# An antibody Fv against a HicA family toxin

The target was a bacterial addiction module toxin of the HicA family: MAGYLRELKRLLTEAGCEYIRPGKGDHEIWRSPISNRHFTVDSGTKSRHTANETLKQAGLPKAF

The starting binder was this antibody Fv: VH: EVQLVESGGGVVQPGGSLRLSCAASGFNFNYRAMSWIRQAPGKGLEWVSGIYLNDYLIYYRDSVKGRFTISRDNSRKTLYLQMNSLRAEDTAVYYCARLFYPYDDEGEEDYWGQGTTVTVSS VL: DIVMTQTPLSLPVTPGEPASISCRSNQDLTLESGNTYLEWYLQKPGQSPRLLIYKVSNRFSGVPDRFSGSGAGTDFTLRISRVEAEDVGVYYCMQKHNFTHTFGQGTKVDIK

Here is the predicted structure of the unmutated complex.
């Protein structure tokens, strides 16, 4: 697998997070019902660290 | 091939306990959202409980809170439902399910087991 | 609690005729994203339920195109354009708007 994006989005979606709108560049803006925050998902999420930081912003534990 | 096989059903008196198991195979069980759904004889479907991000998020329908406990054992690829203080209205077929959660219409299809029967009668 | 109400509860049909099932929510199911997580399931006699439609109108893989879903807000419809004998069973809508999912009561579709 070339990156972590597919699994990251599956975990986010199962936790009730949702895509809201495009962000700048290759980013997407999502919202978490857990953290009550909007956060950025990079369409090129290729590192474990970046994937886990995205989960943290969503109010979720590490999974990678 | 994905399989979900429930077991542990039986006949029990009101106030009794049962532990249901759901053996999973054919997919990566870790971190997958899993649910219990029940159907009383001749009645409709009723969602009971769900477990998400391993065991980080756990939810119950109100009528079973405090009596039922959902859990999982990833090393055994097994989902559990501990049912205590059983009542007649808990009589049902209990399904183990991995529901569908798509992003951009991608995702793995829903799978439901064949069910295990719980009968609560005096 | 989100309550899902289906009508009719019993729907006798003749093969080849259209059928329509209504599902109503006691609250608006539209999320900030604009998505609505409203699903339709079919339980054929003696079988476990299976997903037909997700997010109101998307047919799940392998579901025949005679099935279609529509609606928004609080009102949703499953339509079968030409009922076939294999379509008999009980149809359920289910909301996944929040983690405490709820089903409608079911609509039994049967041959007249």
């Amino acid at each position: 697998m070339a990156g972590y994006l597919r699994e990251l989005k599956r975990l986010l979606t199962e936790a009730g997070c949702e895509y809201i709108r495009p962000g700048k560049g290759d980013h997407e803006i999502w919202r978490s019902p857990i953290s009550n925050r909007h956060f950025t998902v990079d369409s090129g999420t290729k590192s474990r660290h970046t994937a886990n930081e995205t989960l943290k912003q969503a109010g979720l534990p590490k999974a990678f | 091939e994905v399989q979900l096989v429930e077991s542990g059903g039986g006949v029990v008196q009101p106030g009794g306990s049962l532990r249901l198991s759901c053996a999973a195979s054919g997919f990566n069980f870790n971190y997958r959202a899993m649910s219990w759904i029940r159907q009383a004889p001749g009645k409709g479907l009723e969602w009971v409980s769900g477990i998400y991000l391993n065991d980080y998020l756990i939810y119950y329908r109100d009528s079973v809170k405090g009596r039922f406990t959902i859990s999982r054992d990833n090393s055994r690829k097994t989902l559990y439902l501990q049912m205590n203080s059983l009542r007649a209205e808990d009589t049902a077929v209990y399904y183990c399910a991995r529901l569908f959660y798509p992003y951009d219409d991608e995702g793995e299809e829903d799978y439901w087991g064949q069910g295990t029967t719980v009968t609560v009668s005096s | 609690d989100i309550v899902m109400t289906q009508t009719p509860l019993s729907l006798p049909v003749t093969p080849g005729e259209p059928a329509s099932i209504s599902c109503r929510s006691n609250q608006d199911l539209t999320l900030e994203s604009g998505n609505t997580y409203l699903e339709w399931y079919l339980q054929k006699p003696g079988q476990s339920p299976r997903l037909l439609i997700y997010k109101v109108s998307n047919r799940f893989s392998g579901v025949p195109d005679r099935f279609s879903g529509s609606g928004a807000g609080t009102d949703f419809t499953l339509r079968i354009s030409r009922v076939e004998a294999e379509d008999v069973g009980v149809y359920y809508c289910m909301q996944k708007h929040n983690f405490t999912h709820t089903f409608g009561q079911g609509t039994k579709v049967d041959i007249k």

The site spanned a target helix from R6 to A15, strands bearing E18, I20, R31 and H38, and loops bearing I34 and G59 to A63. The heavy chain covered the helix and the loop around P61, while CDR-L1 gathered around E18.

Binder residues carry the prefix H: (heavy) or L: (light), target residues carry none, and numbering is sequential along each chain. Nothing was measured: all structures and binding effects are computational predictions. Each candidate was made from, and compared with, the best design so far, called the baseline.

## H:Y56→L

With H:Y56→L, computed binding went down. This CDR-H2 tyrosine had packed against P61 and hydrogen-bonded to the backbone of G59. Leucine kept only the P61 contact, so losing the hydroxyl, the flat ring or both could explain the drop.

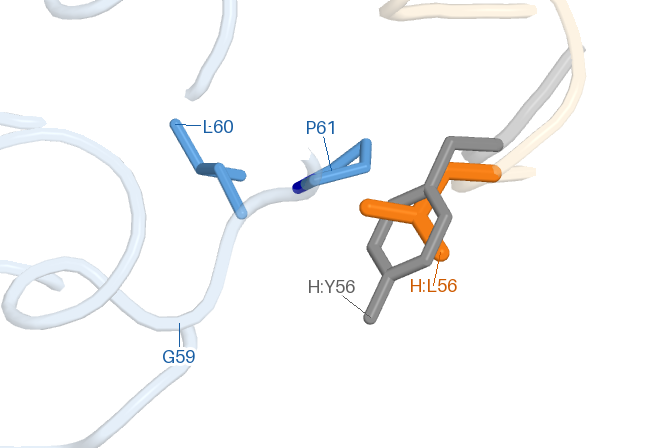
H:Y56→L beside G59, L60 and P61, with the old side chain gray, the new one orange and target residues blue. Throughout, dashed lines are the polar contacts of just the one model drawn; the text counts only contacts that most of the models share.

## L:L31→G

L:L31→G was predicted to be neutral. In CDR-L1, the leucine had rested against E18, which glycine hardly reached. Among other shifts, L:N35 lost its hydrogen bond to E18 and H:D104 gained a salt bridge to K9, so losses and gains may have cancelled. The baseline stayed.

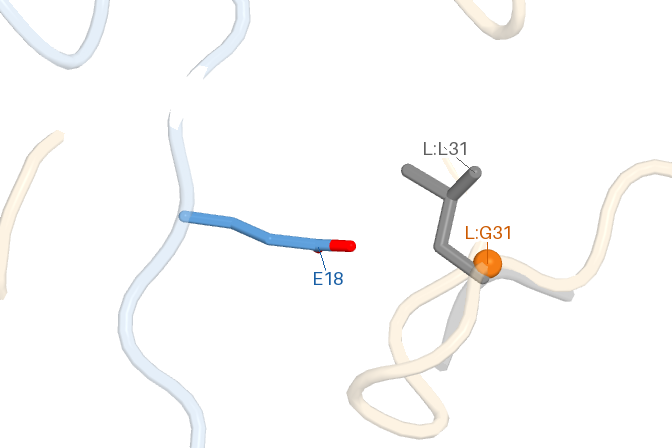
L:L31→G next to target E18.

## H:Y56→N and L:L31→H

Pairing H:Y56→N with L:L31→H sent computed binding down. Histidine added a hydrogen bond to E18, while asparagine, like leucine earlier, touched P61 but lost the bond to G59. That resemblance cast suspicion on H:56, without isolating it.

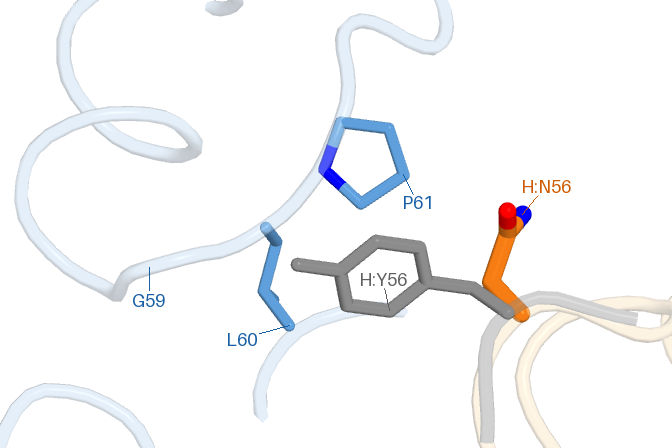
H:Y56→N with G59, L60 and P61.

## H:R32→Y, H:Y59→V, L:S33→P and L:Y37→G

The combination of H:R32→Y, H:Y59→V, L:S33→P and L:Y37→G was predicted to be strongly deleterious. H:R32 had lain against R10, H:Y59 had grazed I34, and L:S33 and L:Y37 had both hydrogen-bonded to E18. Removing those two hydroxyls was a plausible cost, but the candidate could not be placed reliably on the target, leaving the cause open.

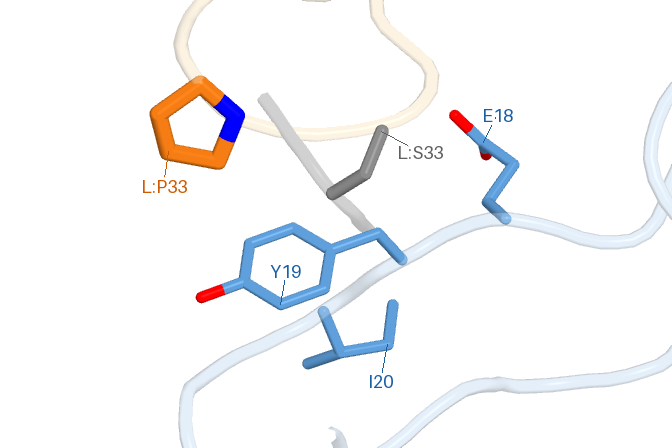
L:S33→P, laid onto the baseline's pose, near E18, Y19 and I20.

## H:Y101→W, H:Y103→F, L:L31→I and L:S33→T

Computed binding went down sharply with H:Y101→W, H:Y103→F, L:L31→I and L:S33→T. The original residues had met E14 and K9 from CDR-H3, and E18 from CDR-L1. Each swap looked conservative, yet together they left the binding pose uncertain, and none could be blamed individually.

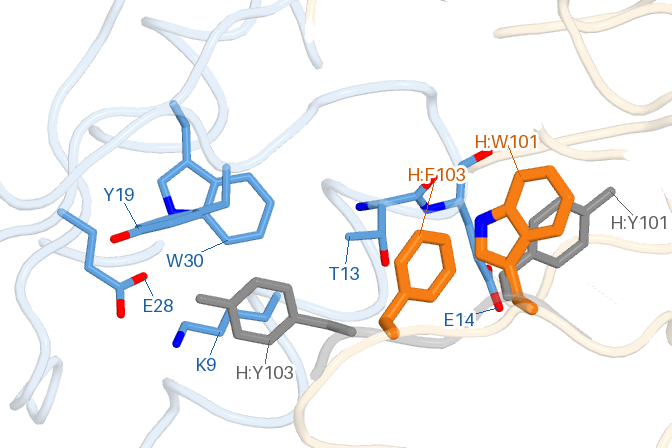
H:Y103→F and H:Y101→W with K9, T13, E14, Y19, E28 and W30.

## L:Y37→K

L:Y37→K was predicted to be beneficial. The tyrosine had packed on E18 and hydrogen-bonded to it. Lysine kept the packing and formed a salt bridge, and giving this carboxylate a positive partner probably explained the gain. This candidate became the baseline.

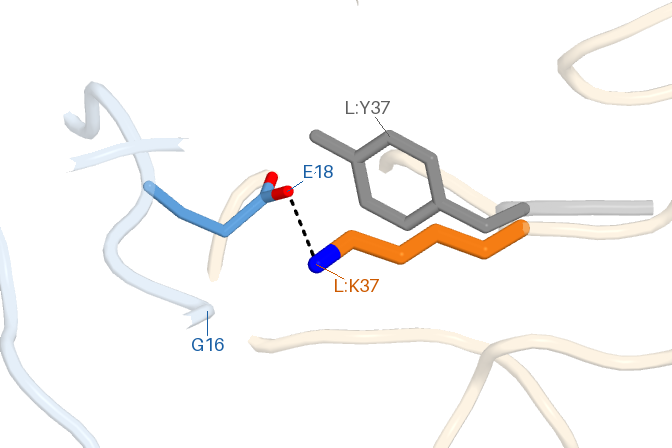
L:Y37→K beside G16 and E18.

## H:Y31→T and H:Y59→L

With H:Y31→T and H:Y59→L, computed binding went down. In the new baseline, the CDR-H1 tyrosine packed against L11 and A63; threonine traded both for a hydrogen bond to R10. Leucine at H:59 made no lasting contact. H:R32 also lost a salt bridge to E14, and H:L57 came off I34. One new polar contact apparently could not cover these losses.

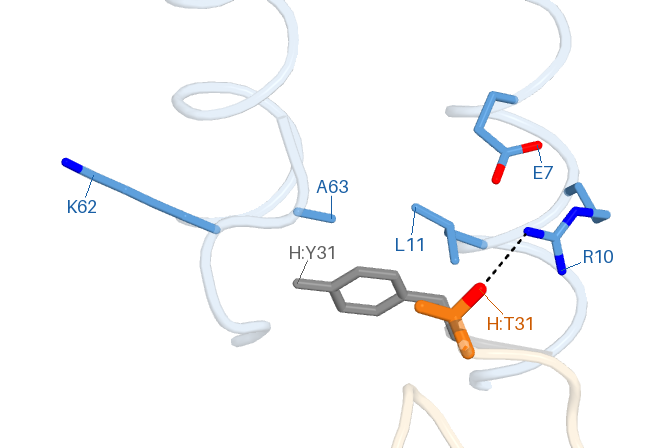
H:Y31→T among E7, R10, L11, K62 and A63.

## H:Y31→S and H:Y103→H

Together, H:Y31→S and H:Y103→H were predicted to be deleterious. Serine gave up L11 and A63 for a backbone hydrogen bond to R10. H:Y103 had stretched across K9, R10 and T13, whereas histidine held only T13. The H:R32 bridge to E14 vanished again. Both positions lost packing, and either might have mattered.

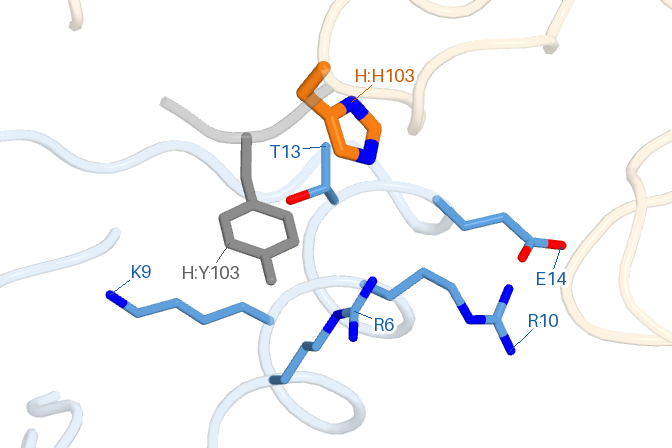
H:Y103→H with R6, K9, R10, T13 and E14.

## H:Y103→E

Computed binding went down steeply with H:Y103→E alone. An acid near K9 and R10 might seem attractive, but glutamate bridged to neither and kept only T13. Lysine and arginine have long hydrocarbon stems, and covering those appeared to be this position's job.

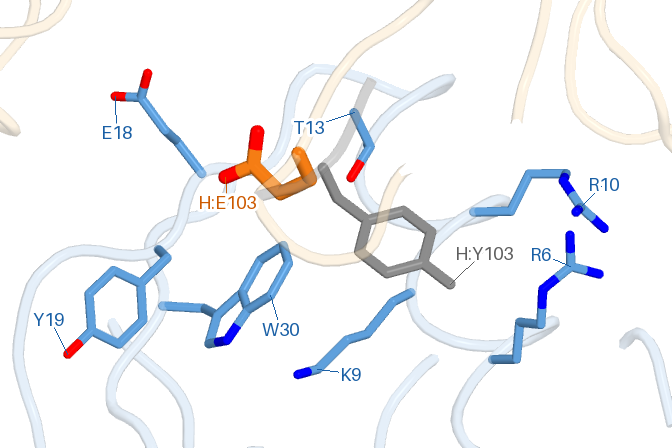
H:Y103→E with R6, K9, R10, T13, E18, Y19 and W30.

## H:Y52→H and L:E32→N

The candidate carrying H:Y52→H and L:E32→N saw computed binding go down. In CDR-H2, histidine turned a glancing contact with E14 into a hydrogen bond to its backbone. However, L:E32 had packed on I20, bridged to R31 and hydrogen-bonded to H38, and asparagine merely brushed R31. Losing that network was the likelier cause.

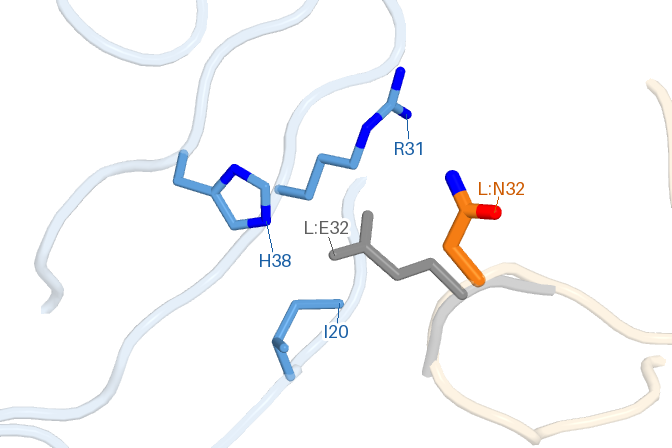
L:E32→N facing I20, R31 and H38.

## H:P102→E

H:P102→E left computed binding essentially unchanged. Both side chains only skimmed T13. Elsewhere, H:E108 gained a salt bridge to R10, while L:K37 lost its bridge to E18 and neighbouring contacts loosened, perhaps an even trade. The mutation was not kept.

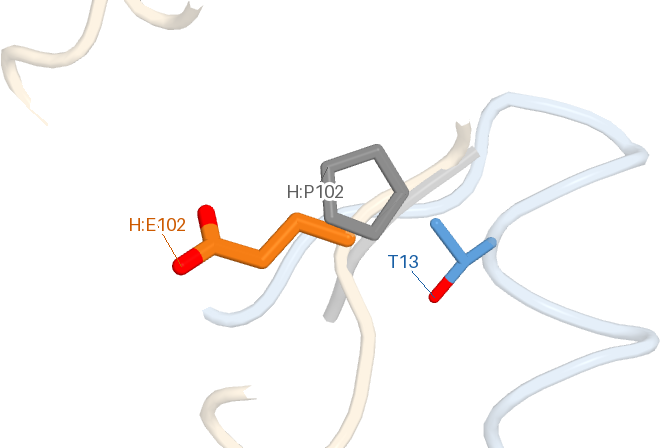
H:P102→E near T13.

## H:Y103→F and H:D105→G

Combining H:Y103→F with H:D105→G made computed binding go up. Phenylalanine covered K9, R10 and T13 and also reached R6. Neither residue at H:105 held the target, though glycine may have let CDR-H3 settle differently. Salt bridges appeared from H:R32 to E7 and from H:E108 to R10. Credit could not be divided, but H:F103, earlier part of a strongly deleterious set, suited this setting. Both mutations entered the baseline.

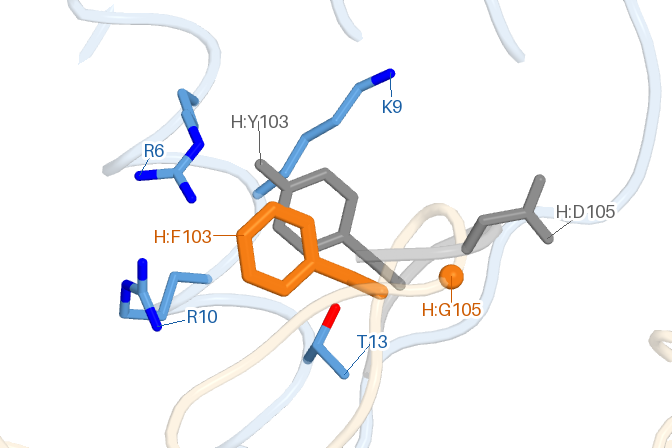
H:Y103→F and H:D105→G with R6, K9, R10 and T13.

## H:Y101→F

On its own, H:Y101→F was predicted to be neutral. Either ring packed against E14, suggesting that the hydroxyl added little. The baseline retained tyrosine.

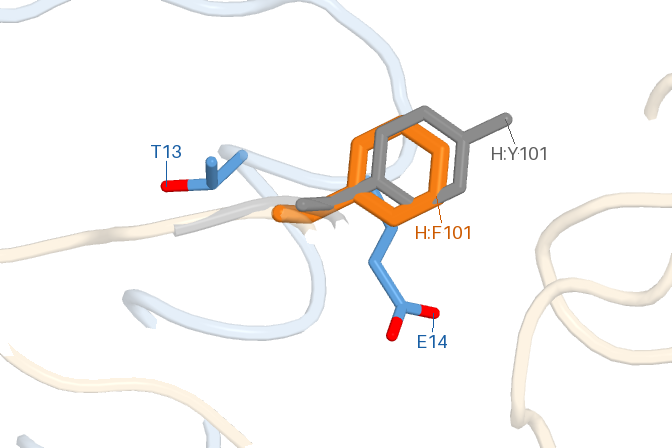
H:Y101→F beside T13 and E14.

## H:L57→M and H:G107→Q

Computed binding held about level with H:L57→M and H:G107→Q. Methionine sat on A15 and I34 as leucine had, a like-for-like nonpolar swap. Glutamine lost the glycine's faint touch on R10. H:D104 gained contact with K9, and H:R32 lost its bridge to E7. Neither mutation was adopted.

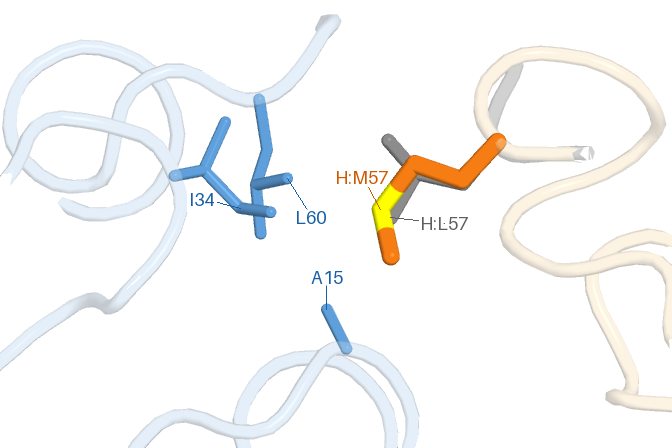
H:L57→M with A15, I34 and L60.

## H:Y52→I, H:Y56→F, H:Y101→F and H:E106→G

As a group, H:Y52→I, H:Y56→F, H:Y101→F and H:E106→G were predicted to be beneficial. Isoleucine packed on E14 and A15, where tyrosine had only grazed E14. H:F56 lost the hydrogen bond to G59 but stayed on L60 and P61, hinting that the ring was what leucine and asparagine had lacked. H:F101 remained on E14, and glycine surrendered the H:E106 salt bridge to R6.

Elsewhere, L:F99 reached G16, while contacts with E7, L11 and A15 were lost. Closer packing at H:52 was a plausible source of the gain, but was never isolated. All four mutations were carried forward.

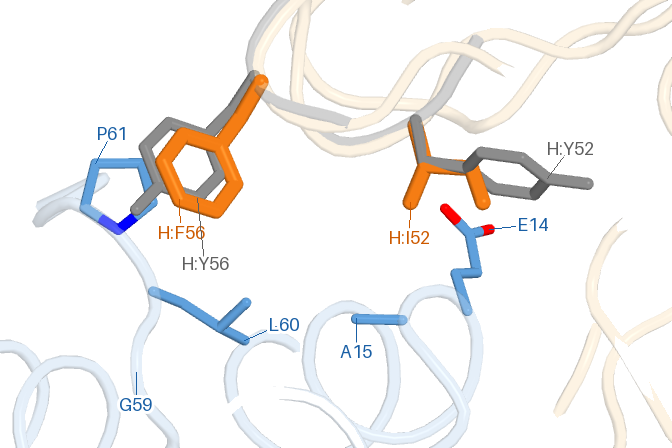
H:Y56→F and H:Y52→I with E14, A15, G59, L60 and P61.

## H:I52→V

Shortening the side chain with H:I52→V was predicted to be neutral. Valine still met E14 and A15, so either branched residue seemed to fit. Isoleucine stayed in the baseline.

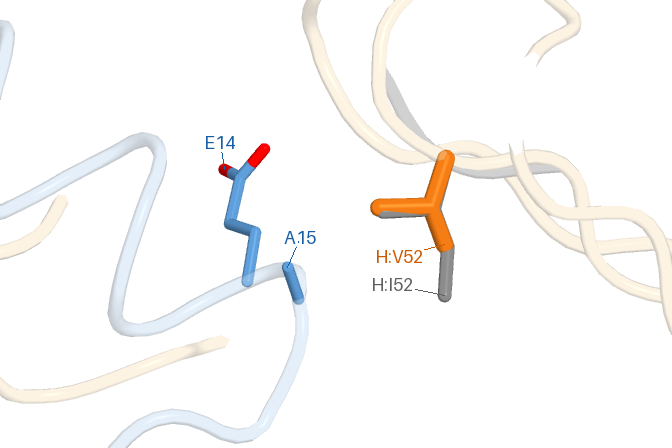
H:I52→V against E14 and A15.

## H:F103→M and L:L31→H

With H:F103→M and L:L31→H, computed binding barely moved. Methionine covered R6, K9 and R10 but missed T13, which H:F101 picked up. The backbones of H:D104 and H:G106 gained hydrogen bonds to R6, and histidine packed on E18 as leucine had. A long nonpolar chain could apparently stand in for the ring at H:103. The baseline was unchanged.

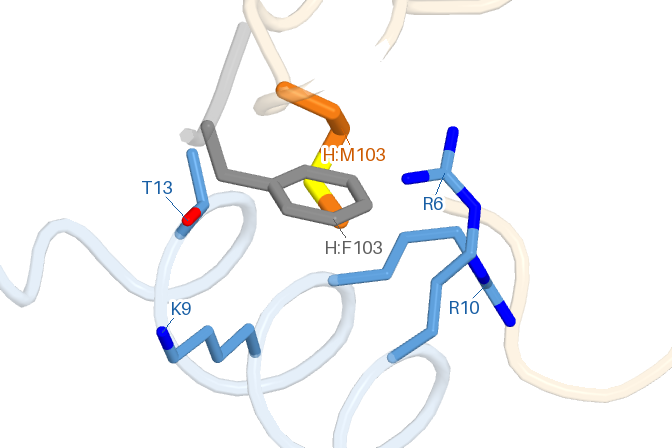
H:F103→M along R6, K9, R10 and T13.

## The resulting design

The best design carried H:Y52→I, H:Y56→F, H:Y101→F, H:Y103→F, H:D105→G, H:E106→G and L:Y37→K. Its computed binding went up greatly from the start, and its interface was predicted with confidence.

Its sequence was: VH: EVQLVESGGGVVQPGGSLRLSCAASGFNFNYRAMSWIRQAPGKGLEWVSGIILNDFLIYYRDSVKGRFTISRDNSRKTLYLQMNSLRAEDTAVYYCARLFFPFDGGGEEDYWGQGTTVTVSS VL: DIVMTQTPLSLPVTPGEPASISCRSNQDLTLESGNTKLEWYLQKPGQSPRLLIYKVSNRFSGVPDRFSGSGAGTDFTLRISRVEAEDVGVYYCMQKHNFTHTFGQGTKVDIK

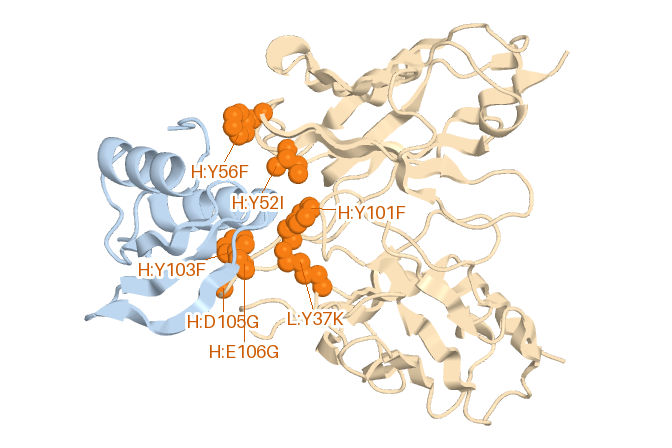
The final complex, with the target pale blue, the binder pale orange and side chains that differ from the start as orange spheres.

## What this target wants

Along the target helix, the predictions favored nonpolar cover: phenylalanine or methionine at H:103 over R6, K9 and R10, tyrosine or phenylalanine at H:101 on E14, and isoleucine or valine at H:52 on E14 and A15. They also favored an aromatic ring at H:56 against L60 and P61, and accepted leucine or methionine at H:57 on A15 and I34.

On the strands, they favored complementary charge. Lysine at L:37 paired with E18, supported by hydrogen bonds from L:S33 and L:N35, while glutamate at L:32 engaged R31 and H38. The neighbouring L:31 was comparatively tolerant.

The clearest things to avoid, by these predictions, were glutamate at H:103 and leucine at H:56. Evidence from combined mutations also argued against small polar residues at H:31, removing the charge at L:32, and disturbing several E18 contacts at once. Across these candidates, a new hydrogen bond was not enough to preserve computed binding when established packing was lost.